# Designing a minibinder for the sheet face of ribosomal protein bL9

The binder covers a β-sheet face of bL9, a protein of the bacterial large ribosomal subunit, along with neighbouring loops and helix ends. Aromatic and aliphatic side chains lie across this surface, with charged ones around its rim.

Target sequence: MRVILRTDVPKLGKTGEICEVSAGYARNFLLPQHLAYPATPGAEAKVADEQRIKQRRVEKEHRSLLELAGQLRDVSLTIAVTVGAQDQLYGSVNEREIVEALKQEYSIELEEKNLKLEEPIRQLGVYRVPVRLAENVESMVTVWVVKSDGQHQS

Starting binder, 89 residues: YERIPFSPGFMSFFQSFYNQLNRYIRRLRRDDDDDDDDDDYDELEEELEEIIEDALERVRDELSDEELRMFRKAAKNLTRRRLRRRRRR

The predicted pose of the binder on its target:
Amino acid sequence: MRVILRTDVPKLGKTGEICEVSAGYARNFLLPQHLAYPATPGAEAKVADEQRIKQRRVEKEHRSLLELAGQLRDVSLTIAVTVGAQDQLYGSVNEREIVEALKQEYSIELEEKNLKLEEPIRQLGVYRVPVRLAENVESMVTVWVVKSDGQHQS
Amino acid sequence: YERIPFSPGFMSFFQSFYNQLNRYIRRLRRDDDDDDDDDDYDELEEELEEIIEDALERVRDELSDEELRMFRKAAKNLTRRRLRRRRRR
Repeated sequence: MRVILRTDVPKLGKTGEICEVSAGYARNFLLPQHLAYPATPGAEAKVADEQRIKQRRVEKEHRSLLELAGQLRDVSLTIAVTVGAQDQLYGSVNEREIVEALKQEYSIELEEKNLKLEEPIRQLGVYRVPVRLAENVESMVTVWVVKSDGQHQS
Repeated sequence: YERIPFSPGFMSFFQSFYNQLNRYIRRLRRDDDDDDDDDDYDELEEELEEIIEDALERVRDELSDEELRMFRKAAKNLTRRRLRRRRRR
């Protein structure tokens, strides 16, 4: 008996897979517990259409992430920080400041999890900061940490 | 992340440019009450590009070609950001 899985079933298959199972297993376990439904020709065609749509969406998203990765490599952010005596920073530059600067200066929206600093930036300088957009899409941004000389830009 | 090593004085040069740009923008804002129109931004952009190129020329022999390219890119992006914020007021 052919069934389409509604959820991942260990040792049988994943959501949306068509499986051949015994009629007793389907009638007594998979179907009553709503773990699968019968693989009619109409249901199989619907699943194939849904899989095709999901595939195209995944491919489009991947291309968009690659374009974003290229765009990020050209980014050059300037973050002004307040310093005290001997140019010591009163704080640090972390993921939050970089994400906000990207949004404000380039209209690029990232999440803090896309940027994983080993430690907050505590020195003036220019930094290459890795950006992970997806499991297989990585990029970087250039961040300039400069001294704010009493500047009042609001 | 990785801190980029530069020639001696590089950050000091960029810091001086950053301070010069901010002073220039503050002066423009003080002179610019209700008389902002978009024609002035083309002239301002040219003036700011000249400031960038003058700063780069003063340090051209002290920086590598890569350092000059990084300086110019950061300076141009910073200048565009400052002009956009000024127009939005």

The binder's N-terminal loop runs along the edge of the sheet, while its first and third helices lie over the face. Every structure and binding effect here comes from computation, and none is measured. Each design is built on the current lead, initially the starting binder, and compared with it. Edits always refer to binder residues.

## The sheet face and its rim

The first design is F6->Y/L78->F/R89->M. F6 rests on target V126, L78 on target T78, and R89 has no stable partner. If these edits are introduced, predicted binding stays about the same, so the lead stands. Y6 only grazes the target's L124 to V126 stretch, F78 keeps the T78 contact, and binder M11 picks up target W144. Small gains and losses may cancel.

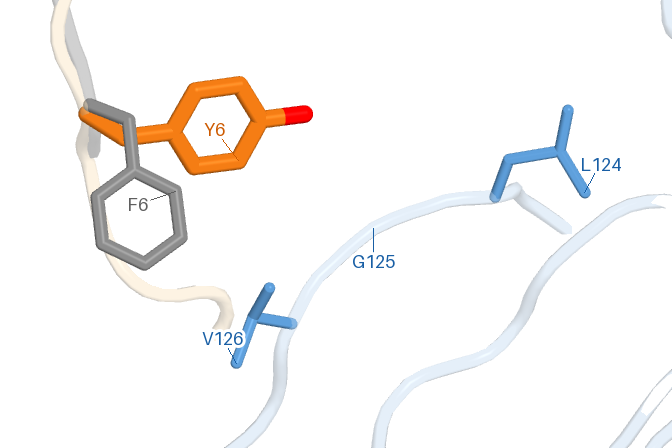
F6->Y beside target L124, G125 and V126, with the old side chain gray, the new one orange and target residues blue. These views use one predicted model apiece and draw its polar contacts as dashes; the text counts only contacts that most of the models share.

Next is F6->M/N19->H/L78->F, where the additional position, N19, just brushes target D149. The modelled grip of this variant loosens. M6 still reaches V126 and H19 still skims D149, but F78 comes off T78. Since F78 also appears in the previous, neutral design, it is hard to blame alone.

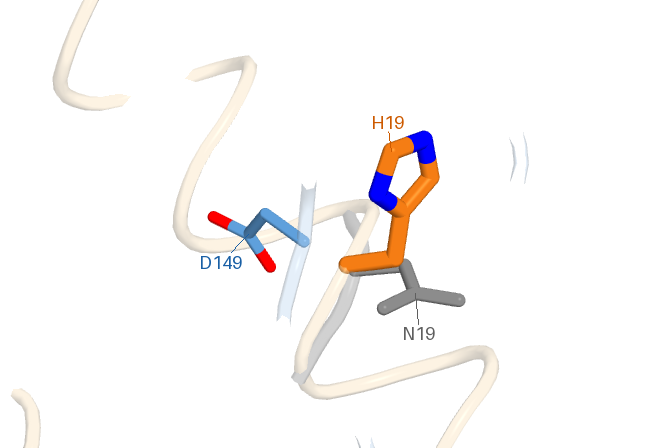
N19->H near target D149.

In M70->D/R81->Y, the old methionine lightly touches target V126, T142 and W144, and the arginine forms a salt bridge with target E105. Think of this pair as a downgrade to predicted binding. D70 pairs with target R128, while Y81 lies against target Q104 and E105 with no charge to offer. Losing that bridge, or placing a carboxylate near the hydrophobic face, may outweigh the new ion pair.

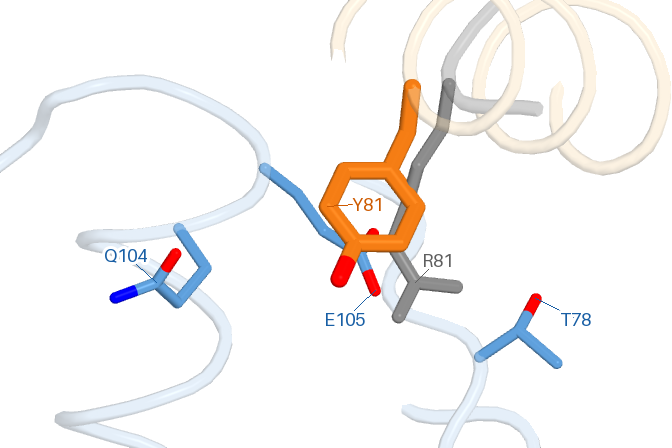
R81->Y with target T78, Q104 and E105.

## The N-terminal loop and the flanking helices

R3->P/I4->L/F10->M changes three contacts. R3 hydrogen-bonds to the target's L124 backbone and packs against its Y127, I4 lies on target V126 and R128, and F10 meets target W144. With these edits, binding is expected to weaken. P3 loses the hydrogen bond, L4 keeps its backbone bond to V126 but no longer packs there, and M10 stays on W144. Binder Y1 also loses bonds to target E118 and P120, suggesting that proline may disturb the loop.

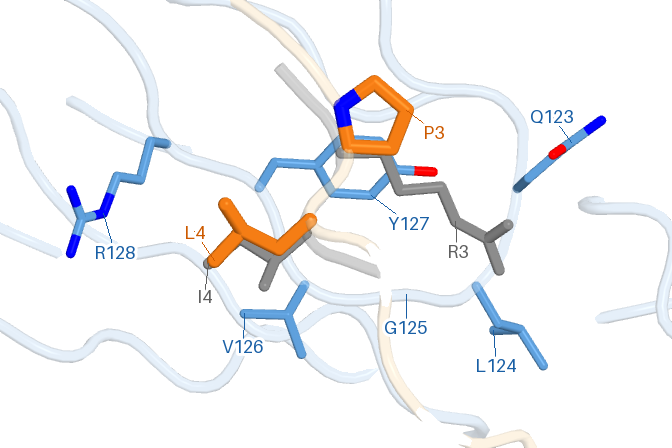
R3->P and I4->L along target Q123 to R128.

Then comes Y1->S/E66->R/K73->N. Y1 packs widely against target L117, E119, I121, Y127 and V129, while E66 and K73 form salt bridges with target R128 and D74, respectively. The predicted grip tightens, and this becomes the current lead. S1 retains the backbone bond to E118 and the V129 contact, R66 has no steady partner, and N73 barely reaches target S76. Binder R3 gains a hydrogen bond to target Q123. Perhaps the loop settles better without tyrosine, but so much is lost that the contacts do not explain the gain.

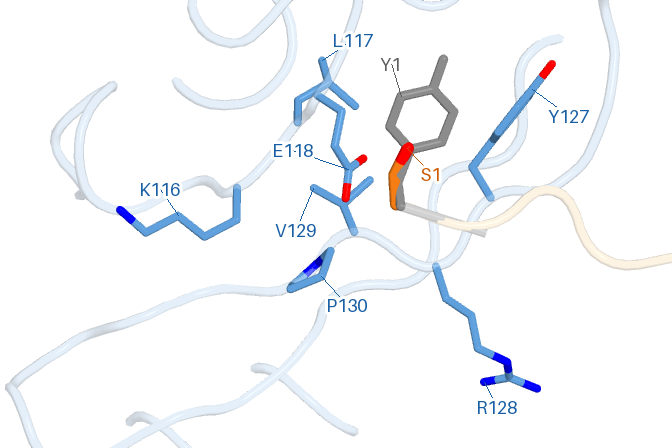
Y1->S among target K116 to E118 and Y127 to P130.

F14->M/M70->L replaces a ring packed against target W144 and V146 and a methionine that grazes W144. Think of it as a major downgrade in the model, which can no longer place the binder with confidence. Flexible methionine may be a poor substitute for a broad, rigid ring here, although branched L70 could also contribute.

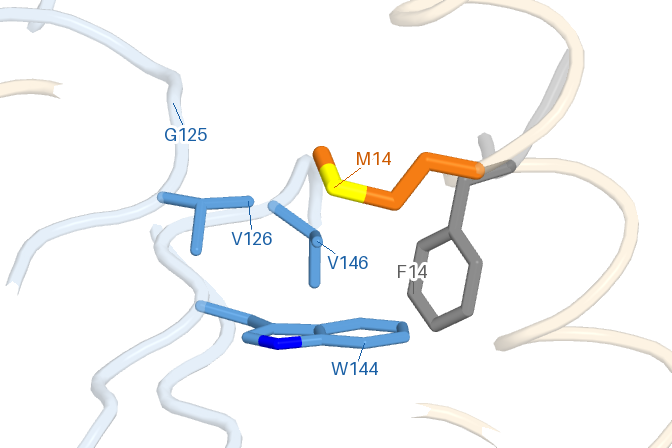
F14->M with target G125, V126, W144 and V146.

In E2->V/F71->D/L78->H, E2 pairs backbone to backbone with target R128, while F71 and L78 make only glancing contact with target W144 and T78 in this lead. If all three are introduced, predicted binding weakens sharply, and no reliable bound arrangement emerges. Valine can still make backbone bonds, so I suspect the polar replacements in the third helix, which could upset the binder's own packing.

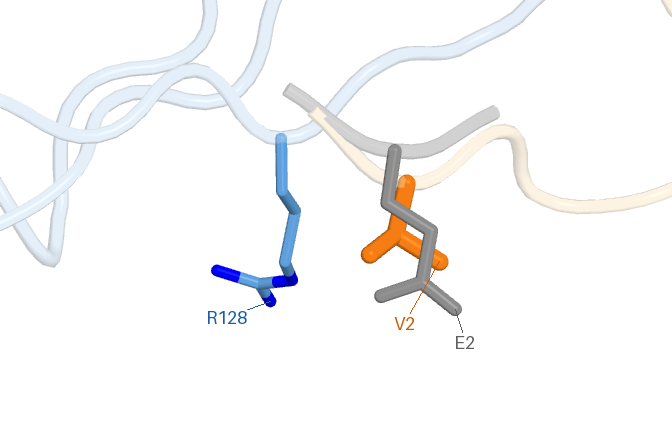
E2->V beside target R128.

R3->K/N77->Q makes two conservative edits. R3 contacts target Q123, L124 and Y127, and N77 sits just within reach of target D74, S76 and Y106. The computed grip tightens, making this the current lead. K3 keeps Q123 and Y127 but gives up the L124 bond. Q77 hydrogen-bonds to Y106 and the backbones of D74 and S76, and packs against target V75 and S76; binder N73 now bonds to S76 too. Glutamine's extra methylene plausibly brings its amide into range, though neither edit is tested alone.

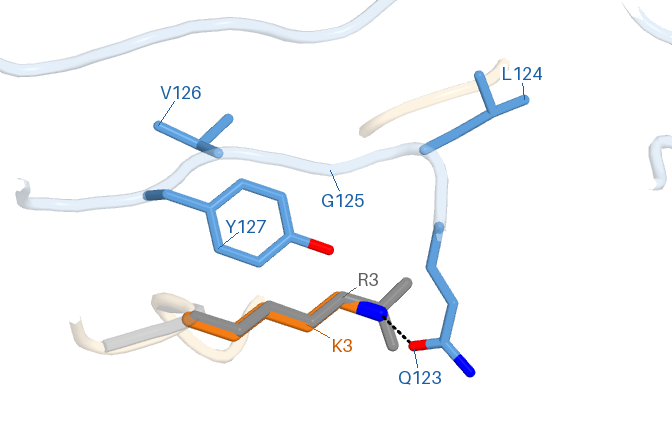
R3->K alongside target Q123 to Y127.

## The third helix and the strand edge

In M70->S/R81->K/R82->T, M70 now packs against target W144, R81 lies on target E105 and Y106, and R82 has no lasting contact. Think of this as a large downgrade to expected binding. S70 scarcely reaches W144, and K81 bridges to E105 and bonds to the target's T78 backbone but leaves Y106. A positive charge at 81 may not be enough, and β-branched T82 may also destabilize the helix.

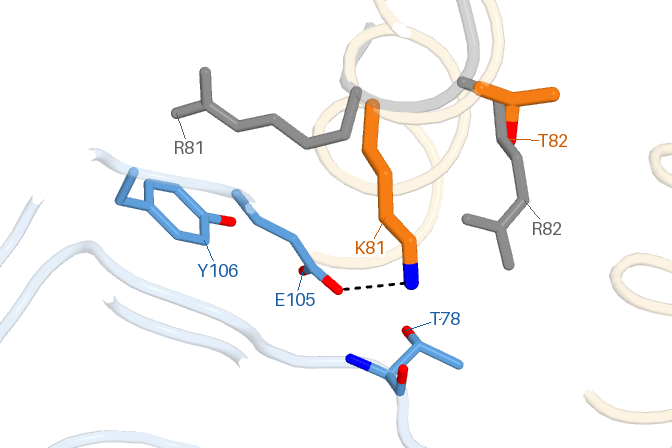
R81->K and R82->T near target T78, E105 and Y106.

D31->E/A74->G changes an aspartate with no steady target partner and an alanine that sits against target W144. If the pair is introduced, modelled binding weakens. E31 remains unengaged, G74 barely meets W144, and the binder loses both M70's packing on W144 and N73's bond to target S76. Glycine is the likelier cause, since it removes a methyl group and makes a helix more flexible.

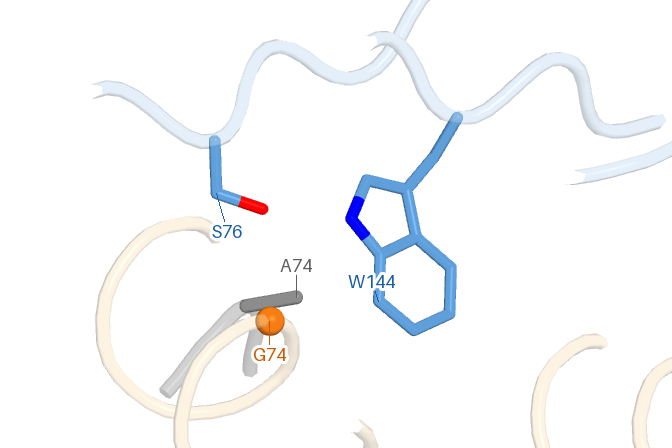
A74->G with target S76 and W144.

I4->L/N73->K/A74->G combines that glycine with edits to I4, which lies on target V126 and R128, and N73, which bonds to target S76. The predicted grip loosens. L4 preserves the isoleucine's contacts, K73 turns toward target R73 and D74, and G74 again only skims W144. Binder Q77 loses its V75 packing and S76 backbone bond, as though the helix sits less snugly.

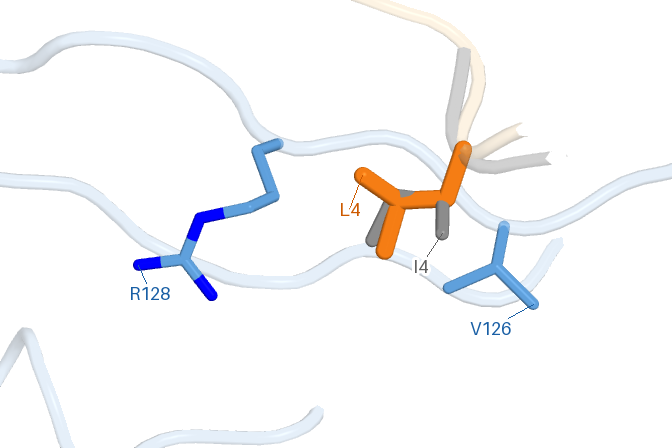
I4->L against target V126 and R128.

I4->L/N73->K changes the same V126, R128 and S76 contacts while leaving binder A74 in place. Think of this as neutral for predicted binding; the lead is unchanged. L4 again matches isoleucine, and K73 forms a salt bridge with target D74, though binder M70 slips off W144. This design differs from the previous one only at position 74, which pins that loss on glycine.

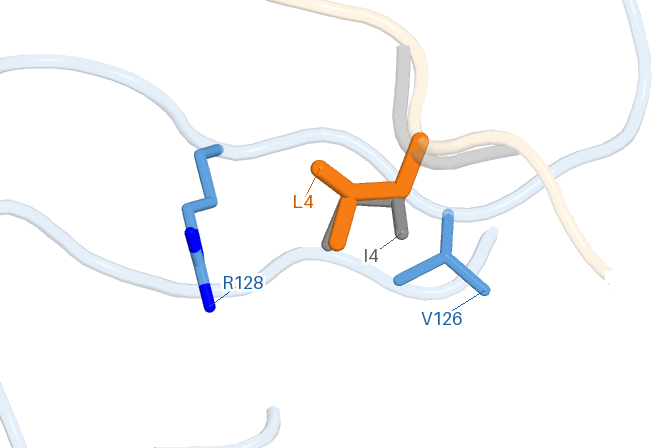
I4->L, from the two-edit design, with target V126 and R128.

## The outer contacts and the first helix

In K3->W/N19->H/R85->H, K3 contacts target Q123 and Y127, N19 brushes target D149, and R85 forms a salt bridge with target E105. If these edits go in, binding is expected to weaken greatly. H19 gains packing on target K147 and D149, but W3 keeps only Y127, H85 trades the bridge for a bond to the target's Q104 backbone, and binder S1 lets go of target E118. The extra packing seems not to repay the polar contacts lost at both ends of the site.

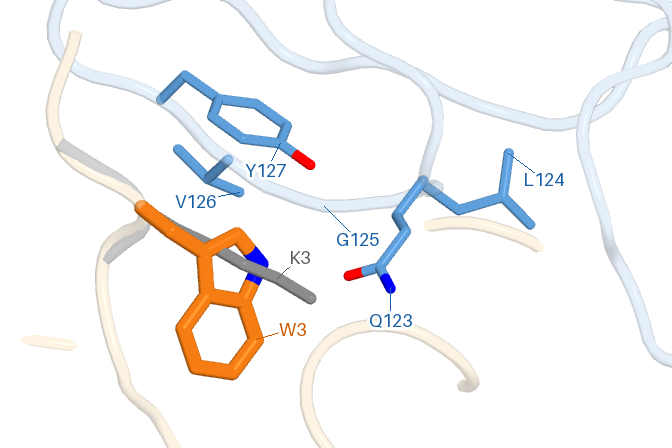
K3->W beside target Q123 to Y127.

F10->N/M11->N puts amides where the binder packs against target W144 and G125. The modelled grip loosens drastically, and the binder shifts. N10 has no stable contact, N11 bonds to target D87, and the N-terminal loop gives up packing on target V126 and V129 while gaining contacts at L124. Small polar side chains probably cannot anchor the helix on this nonpolar patch.

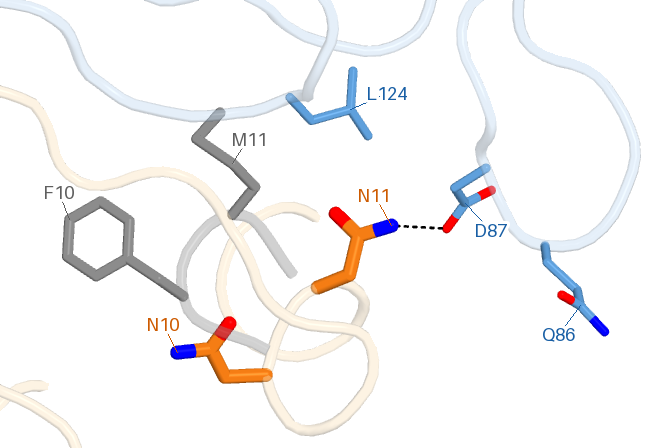
F10->N and M11->N with target Q86, D87 and L124, the old binder overlaid on the new pose.

F10->Y/R81->D alters the ring on target W144 and the arginine on target E105 and Y106. Think of it as a downgrade to computed binding. The binder again shifts: Y10 leaves W144, and D81 bonds to Y106 and the target's S76 backbone instead of meeting E105. Repulsion from E105 is plausible, but the loop's rearrangement resembles the one seen with N10, so the added hydroxyl is also suspect.

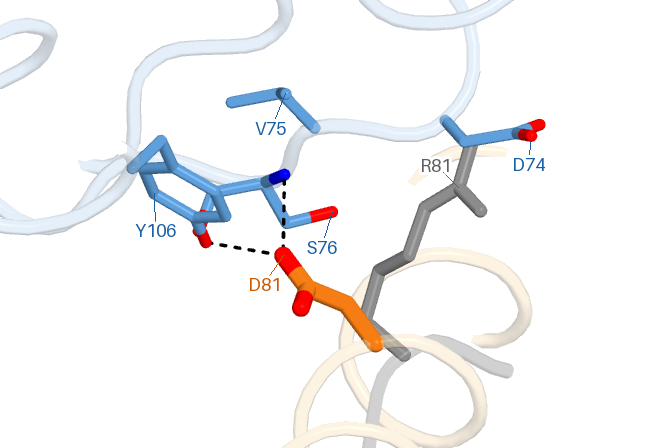
R81->D with target D74, V75, S76 and Y106, the old binder overlaid on the new pose.

## The whole interface

The best design carries Y1->S/R3->K/E66->R/K73->N/N77->Q. It is predicted to bind better than the starting binder, with a confidently modelled interface.

Final sequence: SEKIPFSPGFMSFFQSFYNQLNRYIRRLRRDDDDDDDDDDYDELEEELEEIIEDALERVRDELSDRELRMFRNAAKQLTRRRLRRRRRR

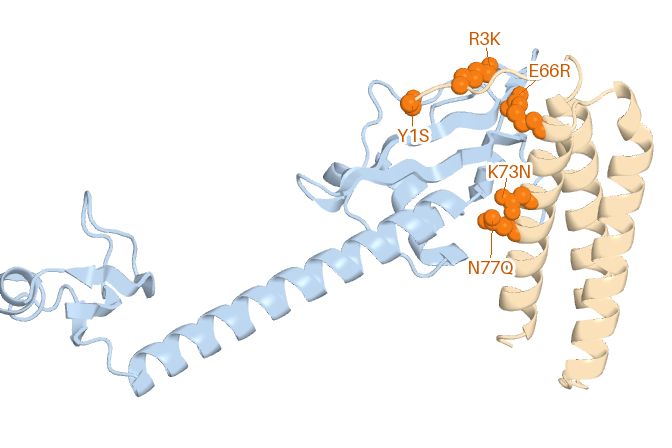
The final complex, with the target pale blue, the binder pale orange and side chains that differ from the start as orange spheres.

The predictions favor hydrophobic cover for target W144 and V146, supplied by binder F10, F14, M70 and A74, with M11 beside target G125 and Y18 and L78 on target T78. Along the sheet edge, they favor backbone pairing from binder positions 2 and 4, a small residue at 1, a long polar one at 3 to reach target Q123, and isoleucine or leucine at 4. At the rim, they favor glutamine at 77 for the target's D74 to S76 backbone and Y106, and arginines at 81 and 85 near target E105. Position 73 appears to accept asparagine or lysine.

The clearest thing to avoid is glycine at 74. On weaker evidence, since the edits come in groups, the predictions also disfavor proline or tryptophan at 3, polar replacements at 10, 11, 70 and 71, and losing the ring at 14 or the arginine at 81.